The target is a four helix bundle protein from Chloroflexota, and the sequence here may be a single domain of it. The binder is a nanobody, whose three loops, CDR1, CDR2 and CDR3, do most of the touching. Residues are numbered sequentially along each chain, not by an antibody scheme.

Target sequence: MPYERLEDLRVYQTAIEIADAIWDETIHWKFFEKDTLGKQLVRAADSISANIAESYGRTGTKDVVHFLIYARGSLYETKDHLEKALRRKLVSPDRGIAILKRLAELAPALNAYITAKRKILRQRPTT

The site lies on the target's helices and is rich in acid: E7, D8, E17, D20, D24 and E25. Among these sit greasier residues, including Y12, I16, I18, A21, A98 and I99, while R95 and R102 supply positive charge.

Starting nanobody: QVQLVESGGGLVQAGGSLRLSCAASRRTSNILSMAWFRQAPGKEREFVAKITMGIDYTTYGDSVKGRFTISRDKGKNTVYLQMDSLKPEDTAVYYCAAEVLLPGGSLSSRQYYWGQGTQVTVSS

Predicted starting complex, target first:
């Protein structure tokens, strides 16, 4: 099978959409909330897609999977910060729960992608 | 390249409703979001509403919150703007826009495409 282009990868597209939703929620917070939790939440959310993109620049199996695992870590960090935002009433319950649902759907999709990459990369000749 | 076709504009009395639609060509599968903007004579173009195509996350401009609803058909690149409780101030040309993720994957590779616009006129 031909390699899938990064921009066509579903997990990458979903990660971008989640990050954009989080940006749209946080950009209008008051200064204190933006400068503390908002900064951390945006960084974690942006790191999901950024780490997926980084894996596309790697050729070794270990490095590719390593960055995809970092993407998974950023996903759970995003979830944690968003739950804090909900508890602190910085995001409406309906909007925050909708984003949390998409994060929950992304996690198994990303895990399946990691598993597929491990299988494909183990089948390549090593040098 | 994406081509966008708006429809549904027209003349309506204050308090009335209209539903706009925008269909995107099937020339690309990389549409991240679709949005509505509007421009009244002598004013700058104003954001109205946006929906992400993968996760259906919606955002609205402050002047239309609670009155307008953006939606889309699952499995299609068609979006709708339901406009309720219309006011004379909503009179404008309404433009559909699509944000497309271009090859390269960077944020600088996002491109906006615009439709031709459809006129909405709300009489008092």
């Amino acid at each position: 099978m031909p390699y899938e282009r990064l921009e066509d990868l579903r997990v990458y597209q979903t990660a971008i959409e989640i990050a954009d939703a989080i940006w749209d929620e946080t950009i209008h917070w008051k200064f204190f909330e933006k400068d503390t939790l908002g900064k951390q939440l945006v960084r974690a959310a942006d790191s999901i897609s950024a780490n997926i993109a980084e894996s596309y620049g790697r050729t070794g199996t270990k490095d590719v999977v390593h960055f995809l695992i970092y993407a998974r870590g950023s996903l759970y960090e995003t979830k944690d910060h968003l739950e804090k935002a909900l508890r602190r009433k910085l995001v409406s319950p309906d909007r925050g729960i909708a984003i949390l649902k998409r994060l929950a759907e992304l996690a198994p999709a990303l895990n399946a992608y990691i598993t597929a990459k491990r299988k494909i990369l183990r089948q390549r000749p090593t040098t | 390249q994406v081509q966008l076709v708006e429809s549904g504009g027209g003349l309506v009395q204050a308090g009335g409703s209209l539903r706009l639609s925008c269909a995107a060509s099937r020339r690309t599968s990389n549409i991240l979001s679709m949005a509505w903007f509007r421009q009244a004579p002598g004013k700058e173009r104003e954001f109205v509403a946006k929906i992400t195509m993968g996760i259906d996350y919606t955002t609205y401009g402050d002047s239309v919150k609670g009155r307008f609803t953006i939606s889309r058909d699952k499995g299609k690149n068609t979006v709708y703007l339901q406009m309720d409780s219309l006011k004379p101030e909503d009179t404008a040309v309404y433009y559909c826009a699509a944000e497309v993720l271009l090859p390269g994957g960077s944020l600088s590779s996002r491109q906006y495409y615009w439709g031709q616009g459809t006129q909405v006129t709300v009489s008092s």

In the starting model, the binder's K50 and R110 form salt bridges with the target's D24 and D20. The binder's L32, I55, Y57 and L101 supply much of the packing. One awkward feature is the binder's E99, which sits close to D20, a like charge. All the structures here are models, and every change in binding is a prediction, not a measurement. Each variant changes the best design so far, and a swap is carried forward only if it is predicted to improve on that design.

## M53E

M53->E, in CDR2, is expected to be a much weaker binder, so M53 stays. In the best design so far, the binder's M53 only grazes the target's E17. With E53, the modelling no longer settles on a binding arrangement it can trust. A likely reason is charge: the swap puts an acid beside an acid.

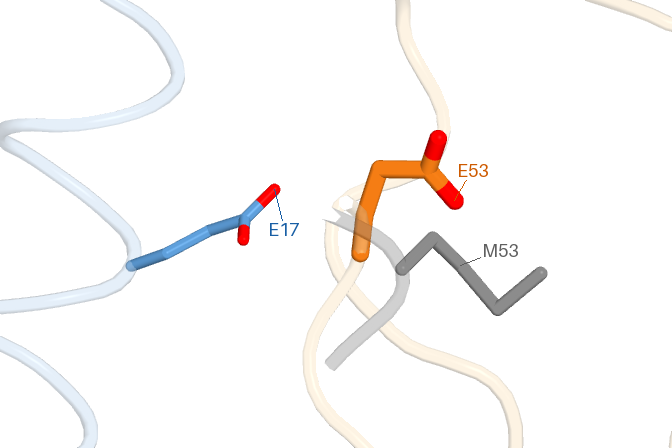
M53E laid onto the earlier design's pose, with the old side chain in gray, the new one in orange and the target's E17 in blue. These views use one predicted model apiece and draw its polar contacts as dashes; some don't hold up in repeat predictions, and the text doesn't count them.

## L102F

L102->F, in CDR3, is computed to be strongly unfavorable, and L102 is kept. The binder's L102 makes only slight contact with the target's E7, and the variant gives no reliable pose to compare. Phenylalanine is bulkier and may be hard to accommodate in this loop, but the contacts themselves don't explain so large a drop.

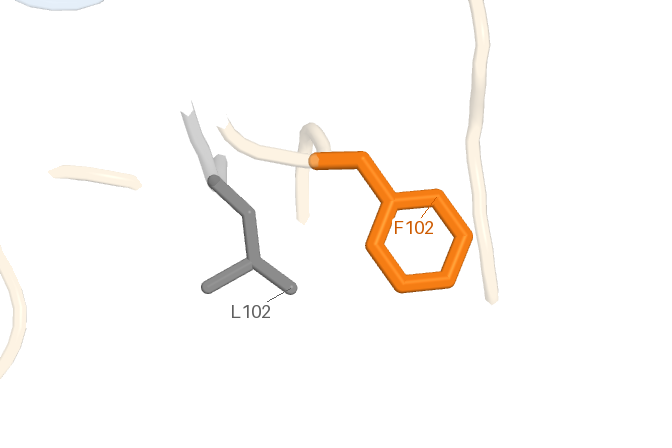
L102F in close-up, with no target residue near enough to be drawn.

## T58I

T58->I, at the end of CDR2, is expected to be a weaker binder, and T58 remains. The binder's T58 uses its backbone to hydrogen bond to the target's R95. The model of I58 is too uncertain to show whether that bond survives. Isoleucine is larger and cannot hydrogen bond through its side chain, which may not suit this spot, though the known contact belongs to the backbone.

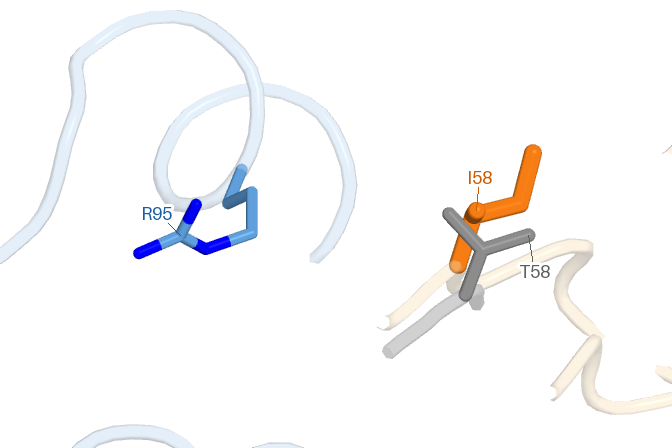
T58I in close-up, with the target's R95.

## Y57W

Y57->W, in CDR2, is expected to be a stronger binder, and it becomes the best design so far. The binder's Y57 packs on the target's A21, R95 and I99 and hydrogen bonds to E25 and R95. W57 keeps all that packing, adds E25 to it, and trades the old hydrogen bonds for one to D24. Nearby, the binder's T52 gains a hydrogen bond to E17, while K50 loses its salt bridge with D24. The larger aromatic surface of tryptophan probably outweighs the lost polar contacts.

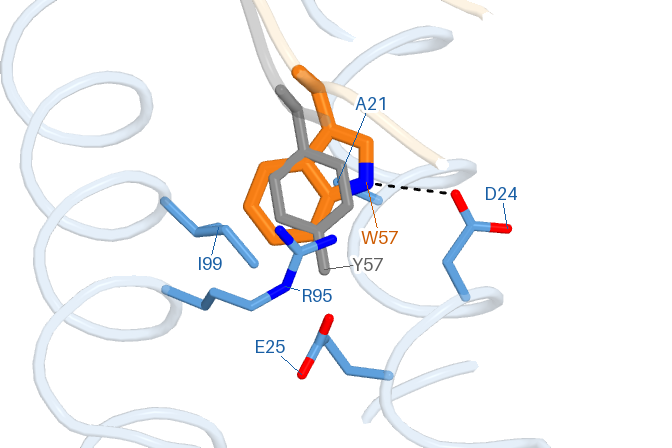
Y57W in close-up, with the target's A21, D24, E25, R95 and I99.

## L101F

L101->F, in CDR3, is computed to be strongly unfavorable, so L101 stays. The binder's L101 packs against the target's E7, Y12 and I16, a largely greasy patch. F101 is greasy too, yet the prediction finds no dependable way for the variant to bind. Size is the plainest suspect: the space that holds leucine may not admit a bulkier ring.

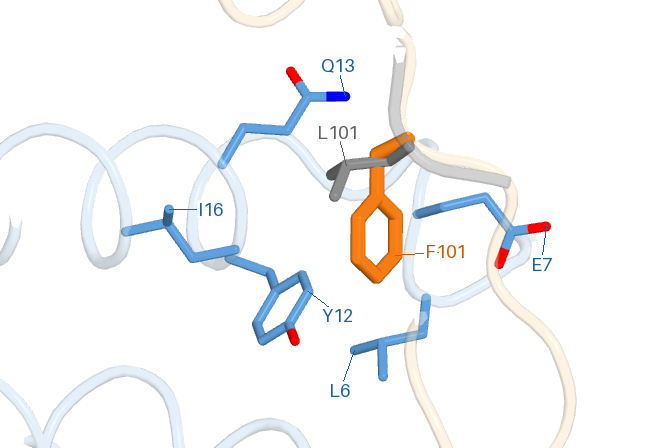
L101F laid onto the earlier design's pose, with the target's L6, E7, Y12, Q13 and I16.

## P103S

P103->S, also in CDR3, is computed to make no real difference, and P103 is retained. The binder's P103 lies loosely against the target's R5 and E7. S103 packs more closely on E7 and hydrogen bonds to it through its backbone, something proline cannot do because its backbone nitrogen carries no hydrogen. The extra contact brings no predicted gain, and the contacts don't say what offsets it.

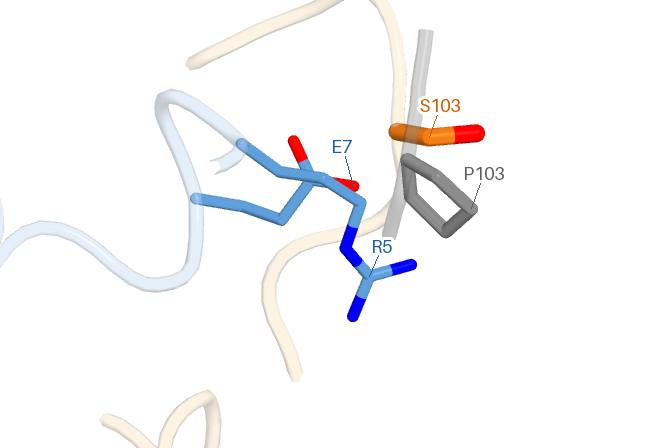
P103S in close-up, with the target's R5 and E7.

## D56I

D56->I, in CDR2, is expected to be a much weaker binder, and D56 is kept. The binder's D56 has only a light touch on the target's R102, and I56 leaves the model without a convincing pose. The swap removes a negative charge near a positive one, which may be part of the cost, though so slight a contact hardly accounts for all of it.

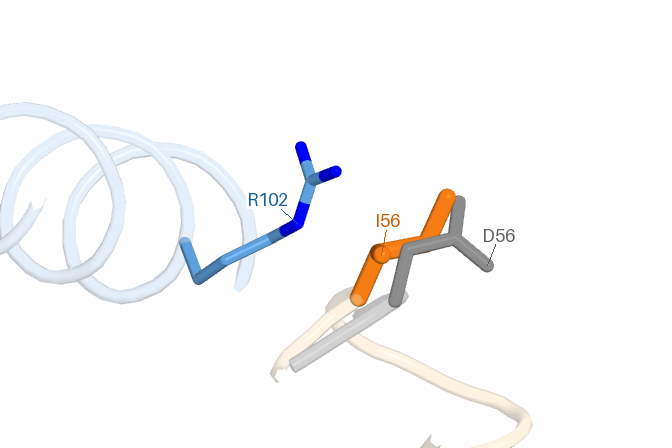
D56I laid onto the earlier design's pose, with the target's R102.

## R110E

R110->E, late in CDR3, is computed to be strongly unfavorable, so R110 remains. The binder's R110 forms a salt bridge with the target's D20. E110 reverses the charge, and the predicted complex loses its definition. The inference is simple: an attraction becomes a repulsion, next to a target residue that already has the binder's E99 close by.

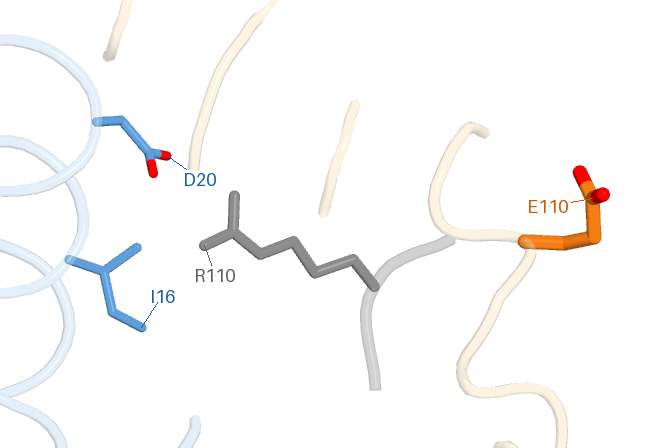
R110E laid onto the earlier design's pose, with the target's I16 and D20.

## I55E

I55->E, in CDR2, is expected to be a much weaker binder, and I55 stays in place. The binder's I55 packs on the target's E17, I18 and R102, and its backbone hydrogen bonds to E17 and R102. No trustworthy pose emerges for E55. The swap gives up a greasy side chain and brings a negative charge toward E17, and the nearby R102 evidently doesn't make up for that in the prediction.

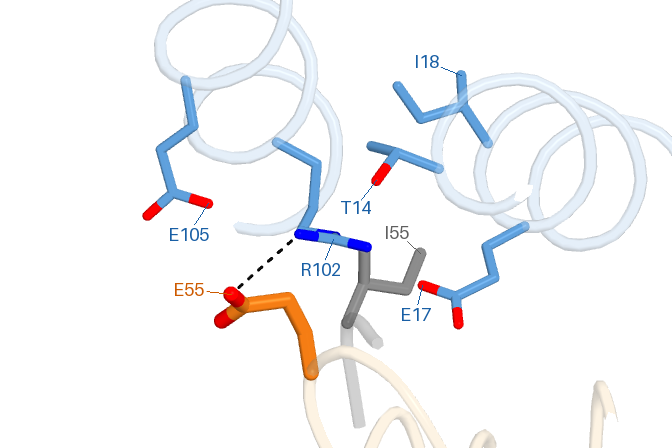
I55E in close-up, with the target's T14, E17, I18, R102 and E105.

## N30H

N30->H, in CDR1, is expected to be a weaker binder, and N30 is kept. The binder's N30 packs on the target's E7. H30 packs on Q13 instead and hydrogen bonds to E17. Around it, the binder's S109 picks up packing on E7, but S29 loses its hydrogen bonds to D8 and Q13, and T52 loses its own to E17. The new contacts probably don't repay the ones that are disturbed.

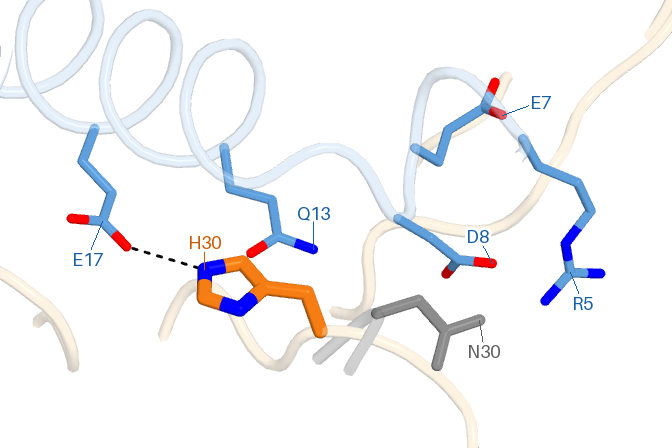
N30H in close-up, with the target's R5, E7, D8, Q13 and E17.

## T52H

T52->H, in CDR2, is expected to be a weaker binder, so T52 stays for now. The binder's T52 packs on the target's E17 and hydrogen bonds to it. H52 leaves E17, packing on D20 and hydrogen bonding to D24. The binder's K50 regains its salt bridge with D24, but W57 loses its hydrogen bond there, and S29 loses the one to D8. Giving up E17 is a plausible reason for the predicted loss.

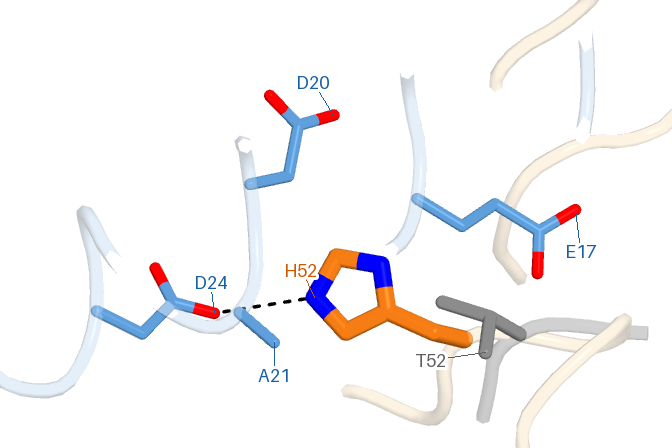
T52H in close-up, with the target's E17, D20, A21 and D24.

## N30T

N30->T, back in CDR1, is computed to be strongly unfavorable, and N30 remains. Again the starting point is the binder's N30 packing on the target's E7, but with T30 the modelled interface cannot be relied on. Threonine is smaller and lacks asparagine's amide group. Histidine lacks that amide as well, so the amide may matter here, though the contacts don't show how.

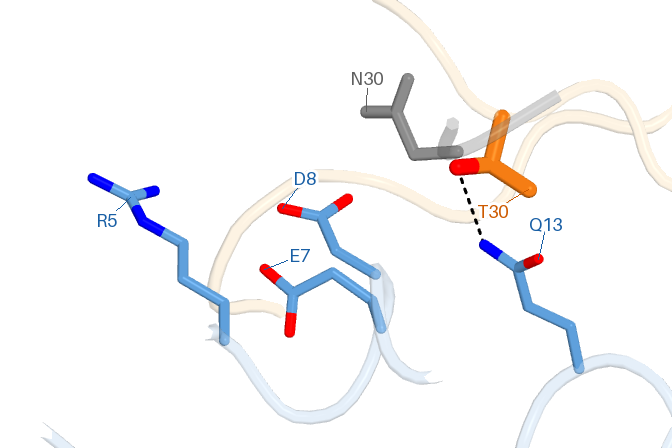
N30T in close-up, with the target's R5, E7, D8 and Q13.

## S29N

S29->N, the neighboring CDR1 position, is computed to be neither favorable nor unfavorable to any real degree, and S29 is retained. The binder's S29 hydrogen bonds to the target's D8 and, through its backbone, to Q13. N29 keeps the backbone bond and loses the one to D8. That suggests the D8 contact contributes little.

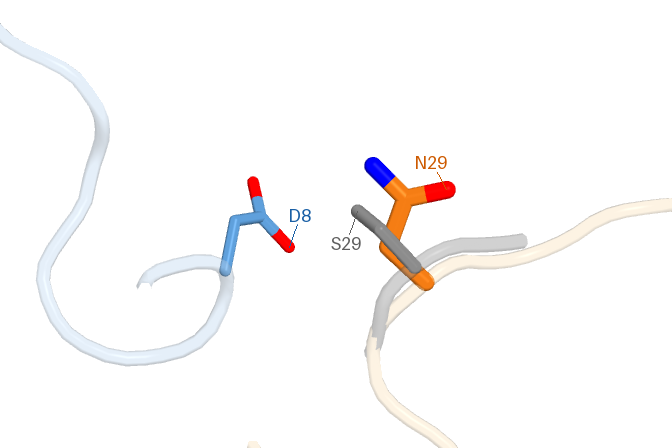
S29N in close-up, with the target's D8.

## T52Y

T52->Y, in CDR2, is expected to be a stronger binder, and it becomes the best design so far. The binder's T52 packs on and hydrogen bonds to the target's E17. Y52 gives up that hydrogen bond but still packs on E17 and extends to D20, while the binder's W57 loses its hydrogen bond to D24. Unlike H52, Y52 stays on E17 as it reaches D20, and its broad aromatic side chain probably pays for the lost bonds.

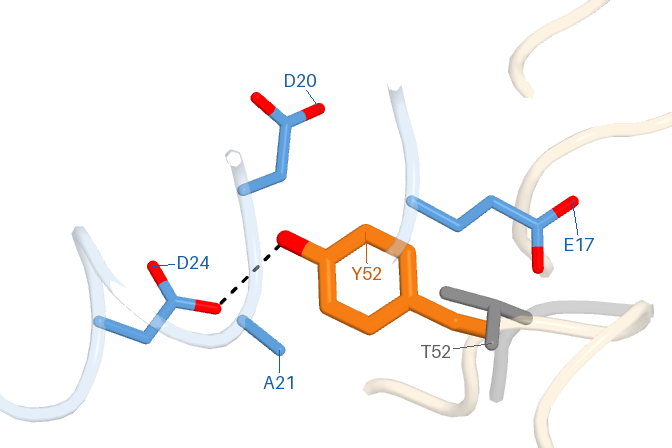
T52Y in close-up, with the target's E17, D20, A21 and D24.

## G54H

G54->H, in CDR2, is expected to be a stronger binder, and it becomes the best design so far. The binder's G54 has no side chain and meets the target only through a backbone hydrogen bond to E17. H54 keeps that bond, packs on Q13 and E17, and hydrogen bonds to both. The likely gain is a polar side chain where there was none, beside polar partners.

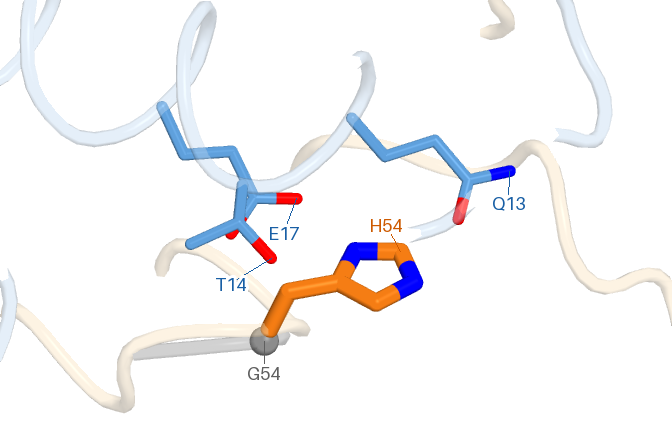
G54H in close-up, with the target's Q13, T14 and E17.

## The final design

The best design overall carries Y57->W + T52->Y + G54->H, and is expected to be a much stronger binder than the starting nanobody.

Final nanobody: QVQLVESGGGLVQAGGSLRLSCAASRRTSNILSMAWFRQAPGKEREFVAKIYMHIDWTTYGDSVKGRFTISRDKGKNTVYLQMDSLKPEDTAVYYCAAEVLLPGGSLSSRQYYWGQGTQVTVSS

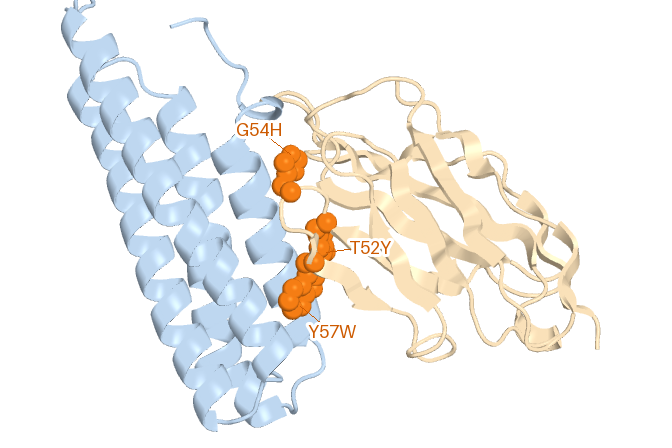
The whole final complex, with the target in pale blue, the binder in pale orange and the side chains that differ from the start as orange spheres.

## What this target wants from a binder

The predictions favor a CDR2 that covers the acidic helix surface with large, mostly aromatic side chains. Tryptophan at 57 packs across A21, E25, R95, A98 and I99. Tyrosine at 52 lies over E17, D20 and A21, whereas histidine there is predicted to be worse. Histidine does suit position 54, where it meets Q13 and E17. Between them, I55 should stay greasy.

Positive charge belongs opposite the target's acids: K50 pairs with D24 and R110 with D20. Added acid is the clearest thing to avoid, since glutamate at 53, 55 or 110 is predicted to be very costly. The binder's E99, close to D20, was never varied, so its effect remains open.

In CDR3, leucine is favored over phenylalanine at both 101 and 102, with L101 filling the patch around Y12 and I16. N30, D56 and T58 are also best left alone, judging by the few swaps tried, though their contacts only partly explain why. Positions 29 and 103 look more forgiving: one swap at each made no real predicted difference.